The target is the putative Se/S carrier protein-like domain-containing protein from Treponema.

Target sequence: MKEYLITFHTHYDSLVCMRAVNKTDNAKTGELTAKLVPVPRSVSSSCGTALKLIFKEGLAFDKDYFSQFDYDAFYYLSEDGKYVEV

Starting nanobody, numbered sequentially along the chain: QVQLVESGGGLVQPRGSLRLSCAASGFTSSIALMSWYRQAPGKEREMVSTINVRKGVTNYSDSVKGRFTISRDNAKNTVYLHMNSLKPEDTAVYYCNANDGNSDPWGQGTQVTVSS

The predicted pose of the binder on its target:
């Protein structure tokens, strides 16, 4: 499983992104899971909502798909449990 | 609520062109994305194209990339789908969708038929 985290400037922007991702074929089949979570403190000291993405192994991540959304930053969760900005 | 009305569908020959329109009305100030989807007989509804209404960033399915162009007229709250080099495989009902974070209403659809 590969995990990514998207941060947003507003809660509204996170909802827009989550709704769009949940319409994808990969989300409908369960190969991609998207859910809202609190922004981890290791990522930001401010309160907020992030979108957590979990990909099954073998599913390609396409960051360019997300350029259509108003997001703040993209992170992946490294093997040592740290979020690394991508 | 947002209301969406598609228009511009019709019968067209292969390699022909059409322009679809989706007019949005109602509480449109909160729309973030507008999209075109299509549904062919016996198939599930699939994404064709999206546009971010603030940034103007677009996205396309692989099946239409290079042939279709989505655009928006902010003054009219209208999105267009410019469809070129049409193929019989493009035959479908085309639906407009608006995503405002709280809901994502659909239009009633417009039929596009590309004769073989």
């Amino acid at each position: 499983m590969k995990e990514y985290l998207i941060t947003f400037h507003t809660h509204y922007d996170s909802l827009v992104c989550m709704r769009a991702v949940n319409k994808t074929d990969n989300a409908k089949t369960g190969e991609l899971t998207a859910k809202l979570v609190p922004v981890p403190r290791s990522v930001s000291s401010s309160c907020g909502t992030a979108l957590k993405l979990i990909f099954k192994e073998g599913l390609a991540f396409d960051k360019d798909y997300f350029s259509q959304f108003d997001y703040d930053a993209f992170y992946y969760l490294s093997e040592d449990g740290k979020y690394v900005e991508v | 609520q947002v209301q969406l009305v598609e228009s511009g569908g019709g019968l067209v020959q292969p390699r022909g062109s059409l322009r679809l329109s989706c007019a949005a009305s109602g509480f449109t100030s909160s729309i973030a994305l507008m999209s075109w989807y299509r549904q062919a007989p016996g198939k599930e509804r699939e994404m064709v194209s999206t546009i971010n209404v603030r940034k103007g960033v677009t996205n396309y399915s692989d099946s239409v990339k290079g042939r279709f162009t989505i655009s928006r007229d902010n003054a009219k709250n209208t999105v267009y789908l410019h469809m070129n080099s049409l193929k019989p495989e493009d035959t479908a009902v085309y639906y407009c969708n608006a995503n405002d974070g709280n809901s994502d209403p659909w239009g009633q659809g417009t039929q596009v038929t590309v004769s073989s």

All structures and all gains or losses in binding described here are computed predictions, and none has been checked by experiment.

Step 1. Carrying S30T and N102E, the modelled complex appears about as stable as that of the starting nanobody, which remains the parent sequence. In CDR1, the backbone of residue 30 hydrogen-bonds to target Tyr12 before and after, and in CDR3, the backbone of residue 102 does likewise with target Arg19. Binder Asp104 also comes to rest against that arginine. Main-chain bonds need no particular side chain, which may explain the tolerance.

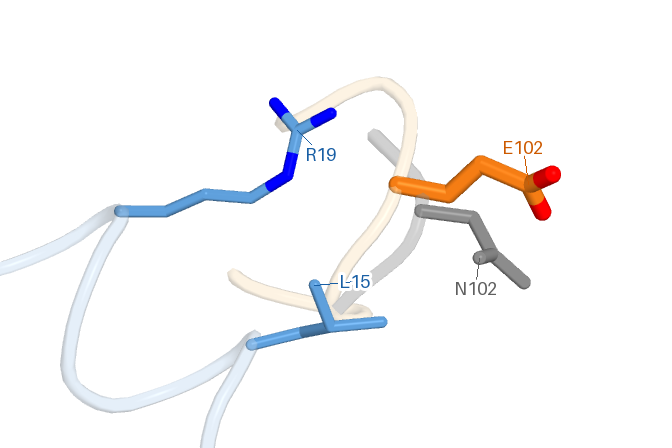
N102E beside target Leu15 and Arg19, with the old side chain gray, the new one orange and target residues blue. In every panel, a dashed line is a polar contact in that particular model; only those that persist from model to model count as bonds in the text.

Step 2. If you make N97F, predicted binding drops steeply, and the change is discarded. Asn97 in CDR3 only grazes target Lys23, yet with phenylalanine there the nanobody cannot be placed reliably on the target. The position may lack room for an aromatic ring.

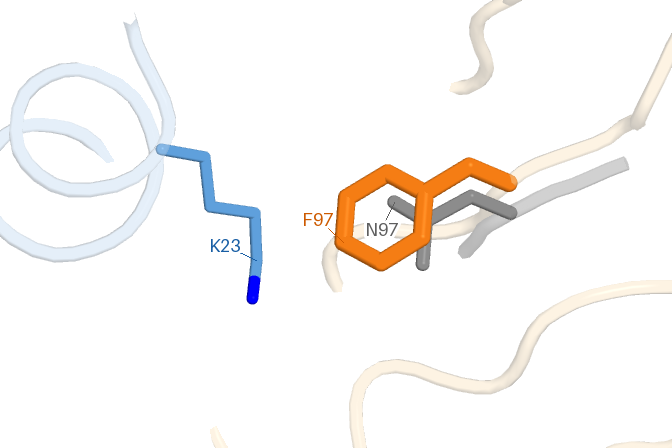
N97F beside target Lys23.

Step 3. I'd call V53G a predicted winner for binding, and it enters the parent sequence. Neither valine nor glycine at this CDR2 position keeps a lasting contact with the target. However, its neighbors Asn52 and Arg54 now lie against target Gln68 and Asp70, respectively, and framework Glu44 gains a salt bridge to target Lys28. Binder Asn99 and Asn102 lose hydrogen bonds. The benefit is probably indirect, with flexible glycine letting the loop settle closer.

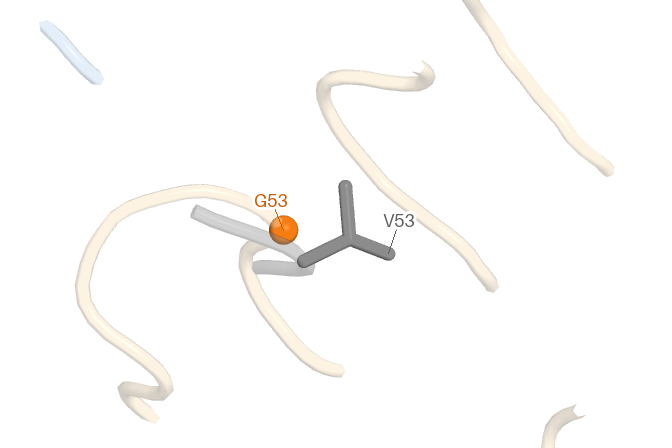
V53G, with no target residue near enough to draw.

Step 4. The double mutant N52Y and G101K is classified by prediction as strongly affinity-reducing and is set aside. In the parent sequence, Asn52 hydrogen-bonds to target Asp70 and the backbone of target Gln68, while the Gly101 backbone bonds to target Arg19. The mutant has no dependable binding arrangement. Either larger side chain could be crowding a close polar contact.

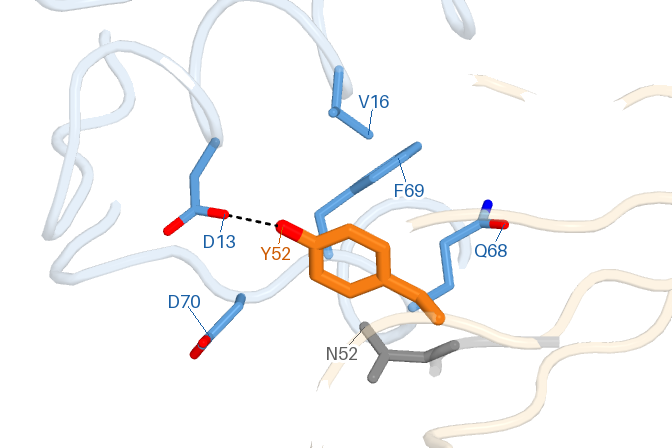
N52Y among target Asp13, Val16, Gln68, Phe69 and Asp70.

Step 5. Should T50D and K55D be made, recognition of the target is expected to deteriorate sharply, so neither is kept. Binder Thr50 normally hydrogen-bonds to target Gln68, and binder Lys55 to the backbone of target Ser67 and Phe69. With the two aspartates, no convincing complex emerges. Aspartate cannot donate lysine's hydrogen bonds, and added negative charge near target Asp70 is plausibly repelled.

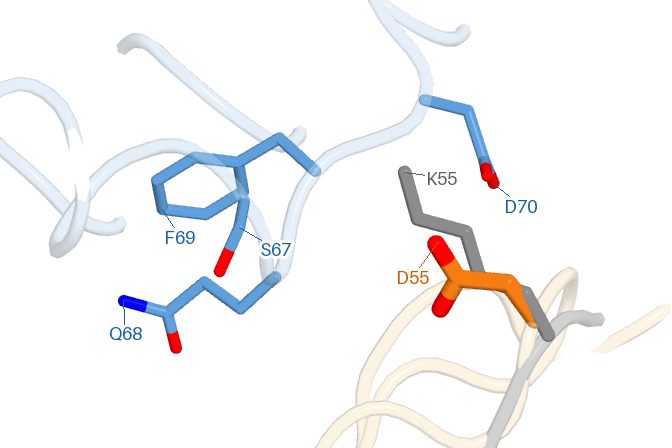
K55D, laid onto the parent sequence's pose, beside target Ser67, Gln68, Phe69 and Asp70.

Step 6. Carrying N97E, the modelled complex appears far less stable, and the parent sequence stands. Glutamate turns a glancing contact with target Lys23 into a salt bridge, and CDR3 regains some hydrogen bonds. However, framework Tyr37 loses its contact with that lysine, and framework Glu44 and Arg45 let go of target Lys28. The new ion pair may come at the expense of the framework's fit.

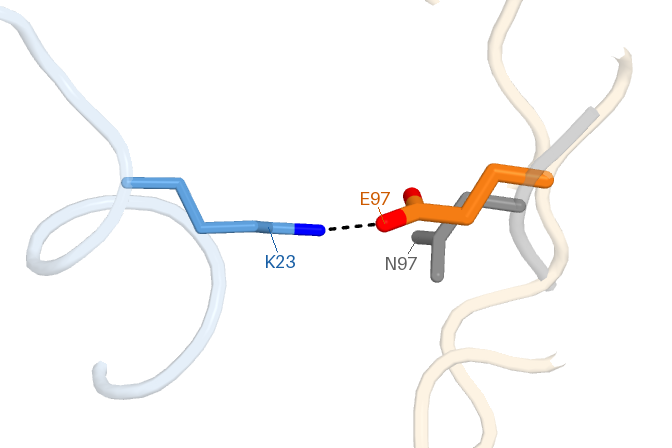
N97E beside target Lys23.

Step 7. If you make G101W, predicted binding falls a long way, and the change is rejected. The backbone of binder Gly101 hydrogen-bonds to target Arg19, whereas the tryptophan variant finds no trustworthy position on the target. Having no side chain probably lets glycine approach the target helix unusually closely.

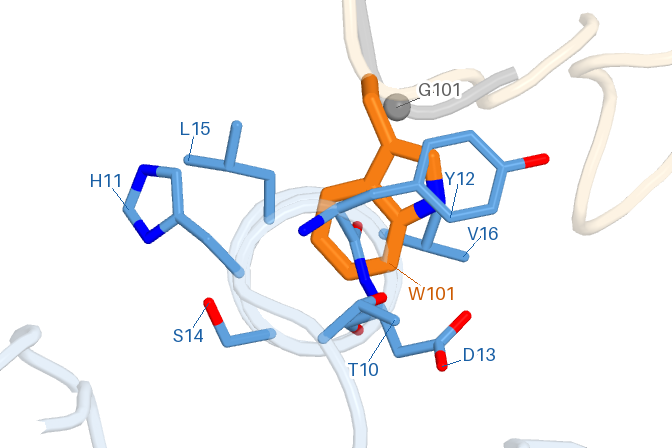
G101W, laid onto the parent sequence's pose, beside target residues Thr10 through Val16.

Step 8. I'd call G101M with N102W a heavy loser for predicted binding, and the pair is dropped. Binder Asn102 only brushes target Tyr12 and Arg19, while binder Gly101 supplies its backbone bond to the arginine. With both enlarged, the binding mode becomes uncertain. Losing the glycine could suffice, so this says little about tryptophan at 102.

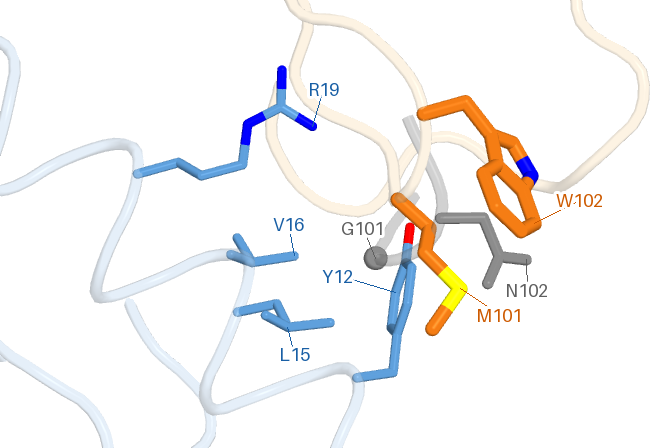
G101M and N102W beside target Tyr12, Leu15, Val16 and Arg19.

Step 9. The mutant L33F is computed to be strongly affinity-reducing, so leucine stays. Leu33 in CDR1 sits on a hydrophobic patch formed by target Val16 and Phe69. Phenylalanine keeps these partners and also reaches target Ala20 and Gln68, but binder Ala32 loses its packing with target Val16, as does binder Asn52 with target Gln68. The ring touches more of the target yet may wedge its neighbors away.

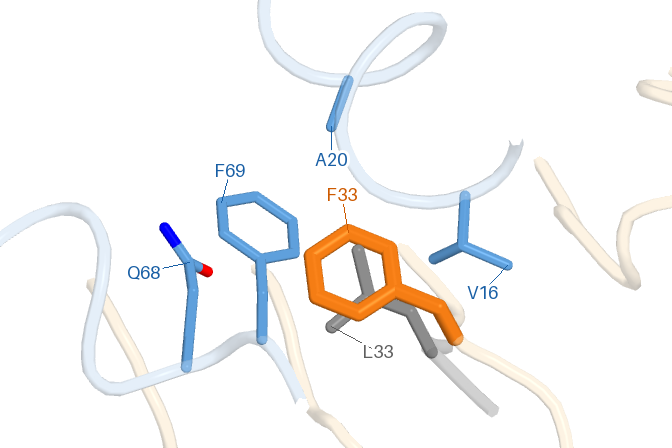
L33F among target Val16, Ala20, Gln68 and Phe69.

Step 10. Should R54D be made, recognition is predicted to deteriorate greatly, and arginine is retained. Binder Arg54 forms a salt bridge with target Asp70, whereas aspartate holds no persistent contact. Binder Lys55 takes up a bridge to Asp70, but binder Leu33 leaves its hydrophobic patch. Repulsion between the acids may shift the nanobody, spreading the damage beyond CDR2.

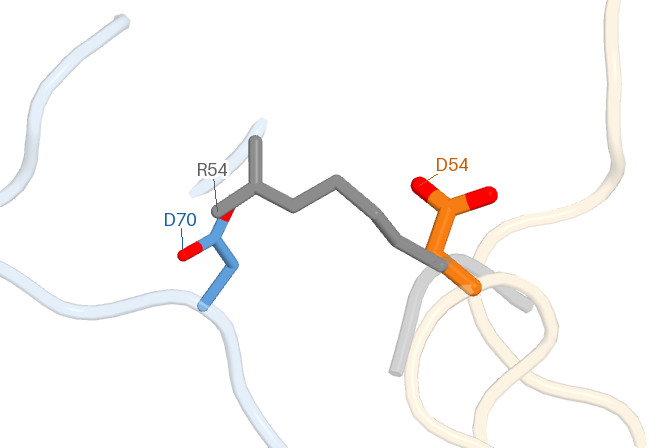
R54D beside target Asp70.

Step 11. Carrying G101V, the modelled complex appears much less stable, and the parent sequence is unchanged. Where glycine bonds through its backbone to target Arg19, valine leaves the nanobody without a well-defined placement. Even a modest branched side chain seems too much here.

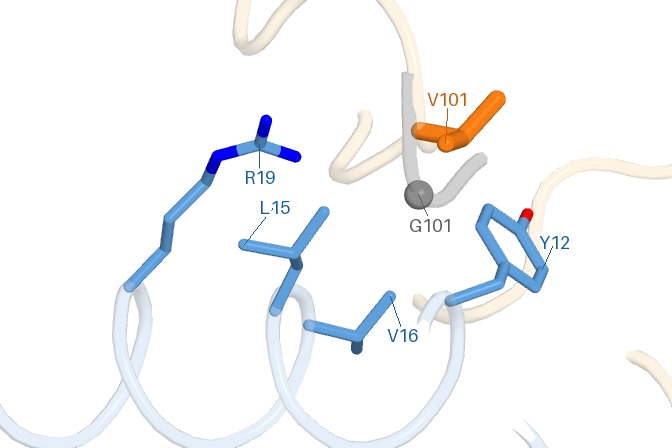
G101V beside target Tyr12, Leu15, Val16 and Arg19.

Step 12. If you make D100S and G101S, predicted binding goes down sharply, and neither is adopted. Binder Asp100 only skims target Val16, next to the bond from binder Gly101 to target Arg19. The double serine variant yields no reliable complex. The loop may need a backbone conformation that favors glycine, although losing Asp100 could also matter.

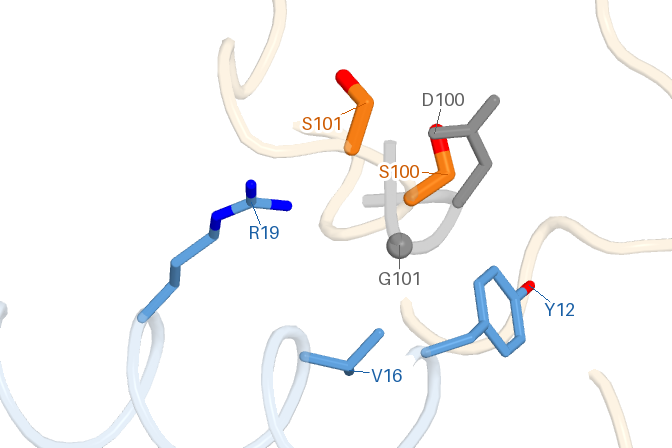
D100S and G101S, laid onto the parent sequence's pose, beside target Tyr12, Val16 and Arg19.

Step 13. I'd call S30R with K55R a winner for predicted binding, and both join the parent sequence. Binder residue 30 by now has no stable target contact as either serine or arginine. Binder Arg55 preserves lysine's hydrogen bonds to the backbone of target Ser67 and Phe69 and adds a salt bridge to target Asp70, though the framework's bridge to target Lys28 is lost. Arginine's broad guanidinium group can serve several acceptors at once, a plausible explanation, but the effects of the two changes cannot be separated.

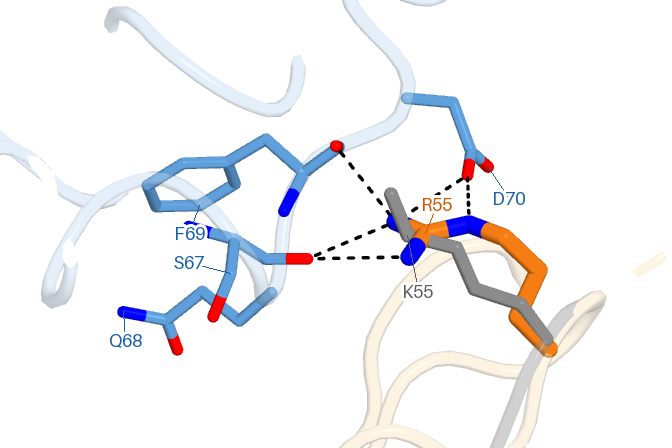
K55R beside target Ser67, Gln68, Phe69 and Asp70.

Step 14. The double mutant S103L and D104N is predicted to be severely affinity-reducing and is not kept. Binder Ser103 lies only marginally against target Arg19, while binder Asp104 leans on that arginine and forms a salt bridge with target Lys23. The mutant's position on the target is unresolved. Removing an acid between two basic residues is a likely cost, though leucine may contribute too.

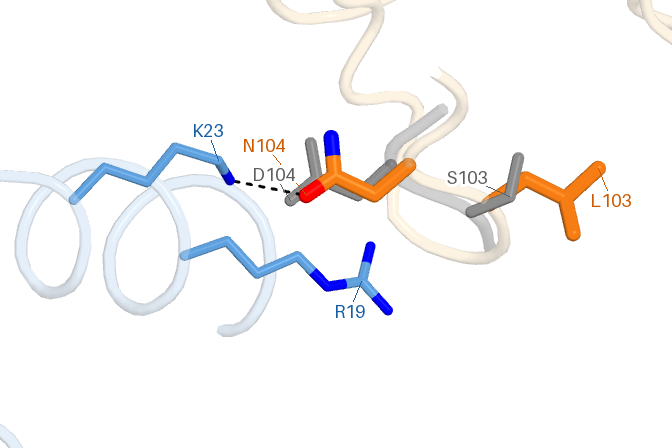
S103L and D104N beside target Arg19 and Lys23.

Step 15. Should N99D be made, recognition is expected to improve, and this change is carried forward. Binder residue 99 still rests on target Val16, but its hydrogen bond to target Arg19 becomes a salt bridge. Binder Asp104 now pairs with that arginine as well, and binder Asn102 settles against target Tyr12. Aspartate has nearly the shape of asparagine, so it probably adds complementary charge without disturbing the fit.

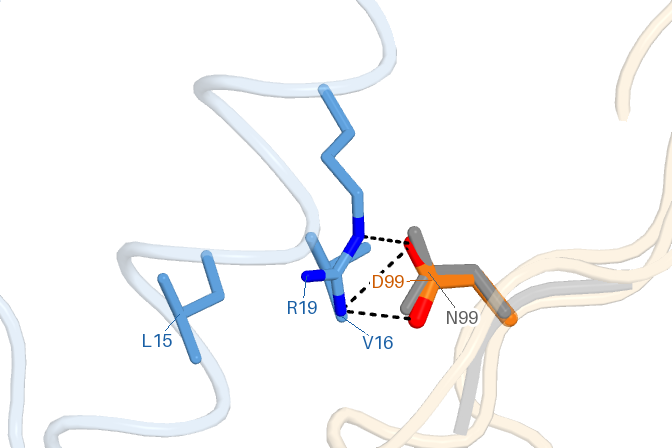
N99D beside target Leu15, Val16 and Arg19.

Step 16. Carrying A32G and G101L, the modelled complex appears far less stable, so both are left behind. In the parent sequence, Ala32 touches target Val16 and Gly101 bonds to target Arg19; the variant has no credible docked structure. This matches the earlier replacements of Gly101, leaving the cost of removing alanine's methyl group unknown.

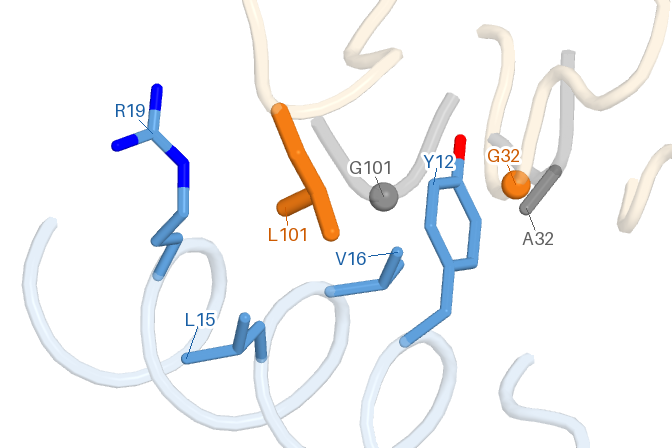
A32G and G101L beside target Tyr12, Leu15, Val16 and Arg19.

Step 17. If you make N59I, predicted binding stays roughly put, and the parent sequence keeps asparagine. Either side chain lies against target Gln68, with which binder Leu33 gains contact and binder Val57 loses it. This CDR2 position seems to supply surface contact that does not depend on polarity.

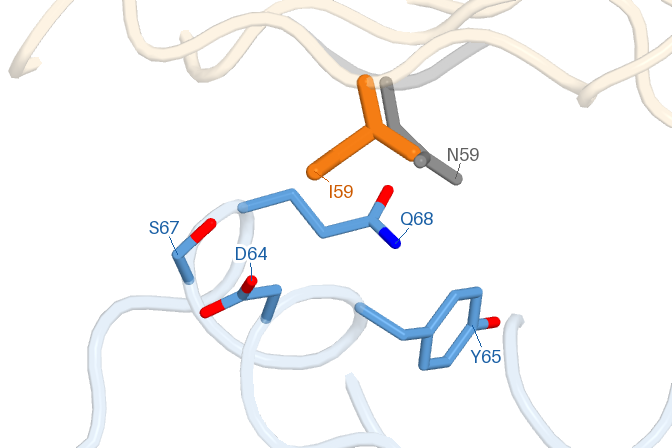
N59I beside target Asp64, Tyr65, Ser67 and Gln68.

Step 18. I'd call G101F a predicted loser by a wide margin, and glycine stays. The arrangement that bonds this backbone to target Arg19 gives way to an uncertain one, again suggesting that the loop cannot accommodate a side chain here.

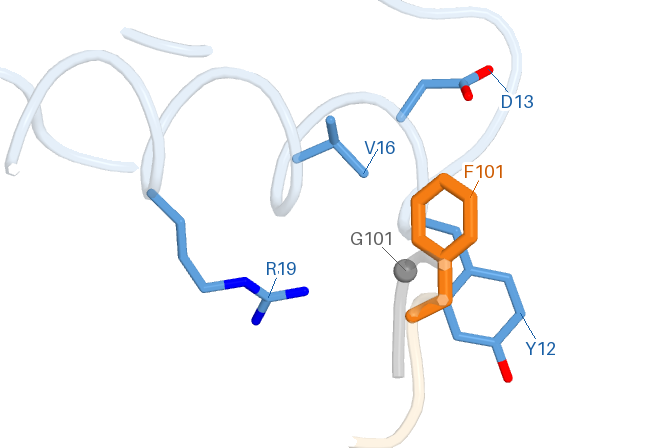
G101F, laid onto the parent sequence's pose, beside target Tyr12, Asp13, Val16 and Arg19.

Step 19. The mutant N102Y is computed to be about affinity-neutral and is not adopted. Tyrosine keeps asparagine's packing against target Tyr12 but not its hydrogen bond, and binder Asp104 loses its salt bridge to target Arg19. Contact between the aromatic rings may offset these losses.

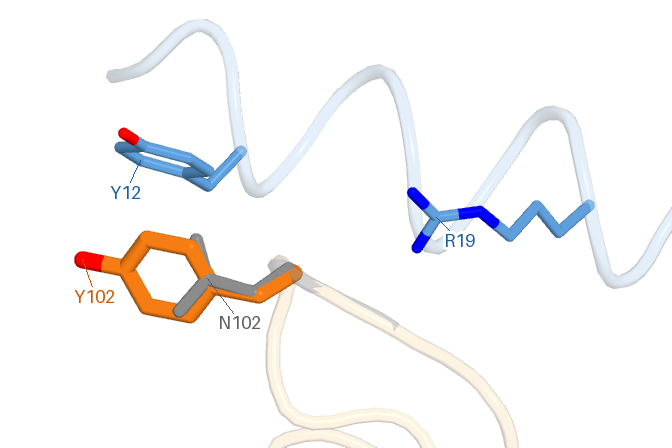
N102Y beside target Tyr12 and Arg19.

The best design is the parent sequence established in step 15. It carries S30R, V53G, K55R and N99D, has a confidently modelled interface, and is predicted to bind far better than the starting nanobody.

Final sequence: QVQLVESGGGLVQPRGSLRLSCAASGFTSRIALMSWYRQAPGKEREMVSTINGRRGVTNYSDSVKGRFTISRDNAKNTVYLHMNSLKPEDTAVYYCNADDGNSDPWGQGTQVTVSS

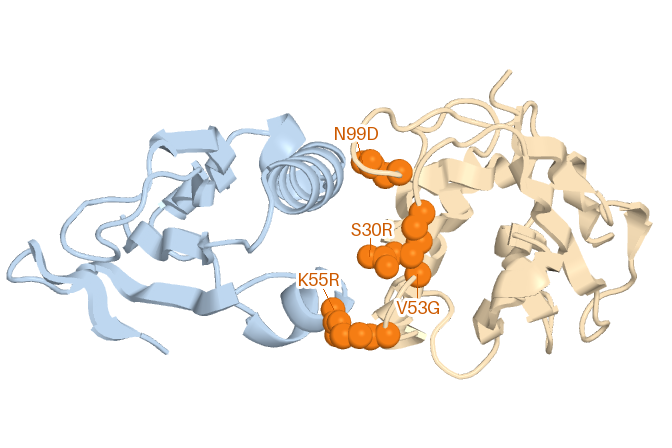
The whole final complex, with the target pale blue, the binder pale orange and side chains that differ from the start as orange spheres.

The predictions favor a binder that meets two oppositely charged regions of this target while fitting the hydrophobic patch between them. Near target Asp70, they favor arginines at binder positions 54 and 55, with small hydrogen-bonding residues at 50 and 52 for target Gln68 and glycine at 53. Near target Arg19 and Lys23, they favor aspartates at binder positions 99 and 104, with framework Tyr37 and Trp106 against the lysine. Target Val16 and Phe69 suit the modest nonpolar side chains of binder Ala32 and Leu33. Binder position 101 is best left as glycine, since every variant replacing it is predicted to fare much worse, while positions 30, 59 and 102 allow some variety.

The predictions disfavor acids on the CDR2 surface facing target Asp70, phenylalanine at binder position 33, and phenylalanine or glutamate at 97. They tend to reward complementary charge that preserves the existing fit, and to penalize new contacts that displace established ones.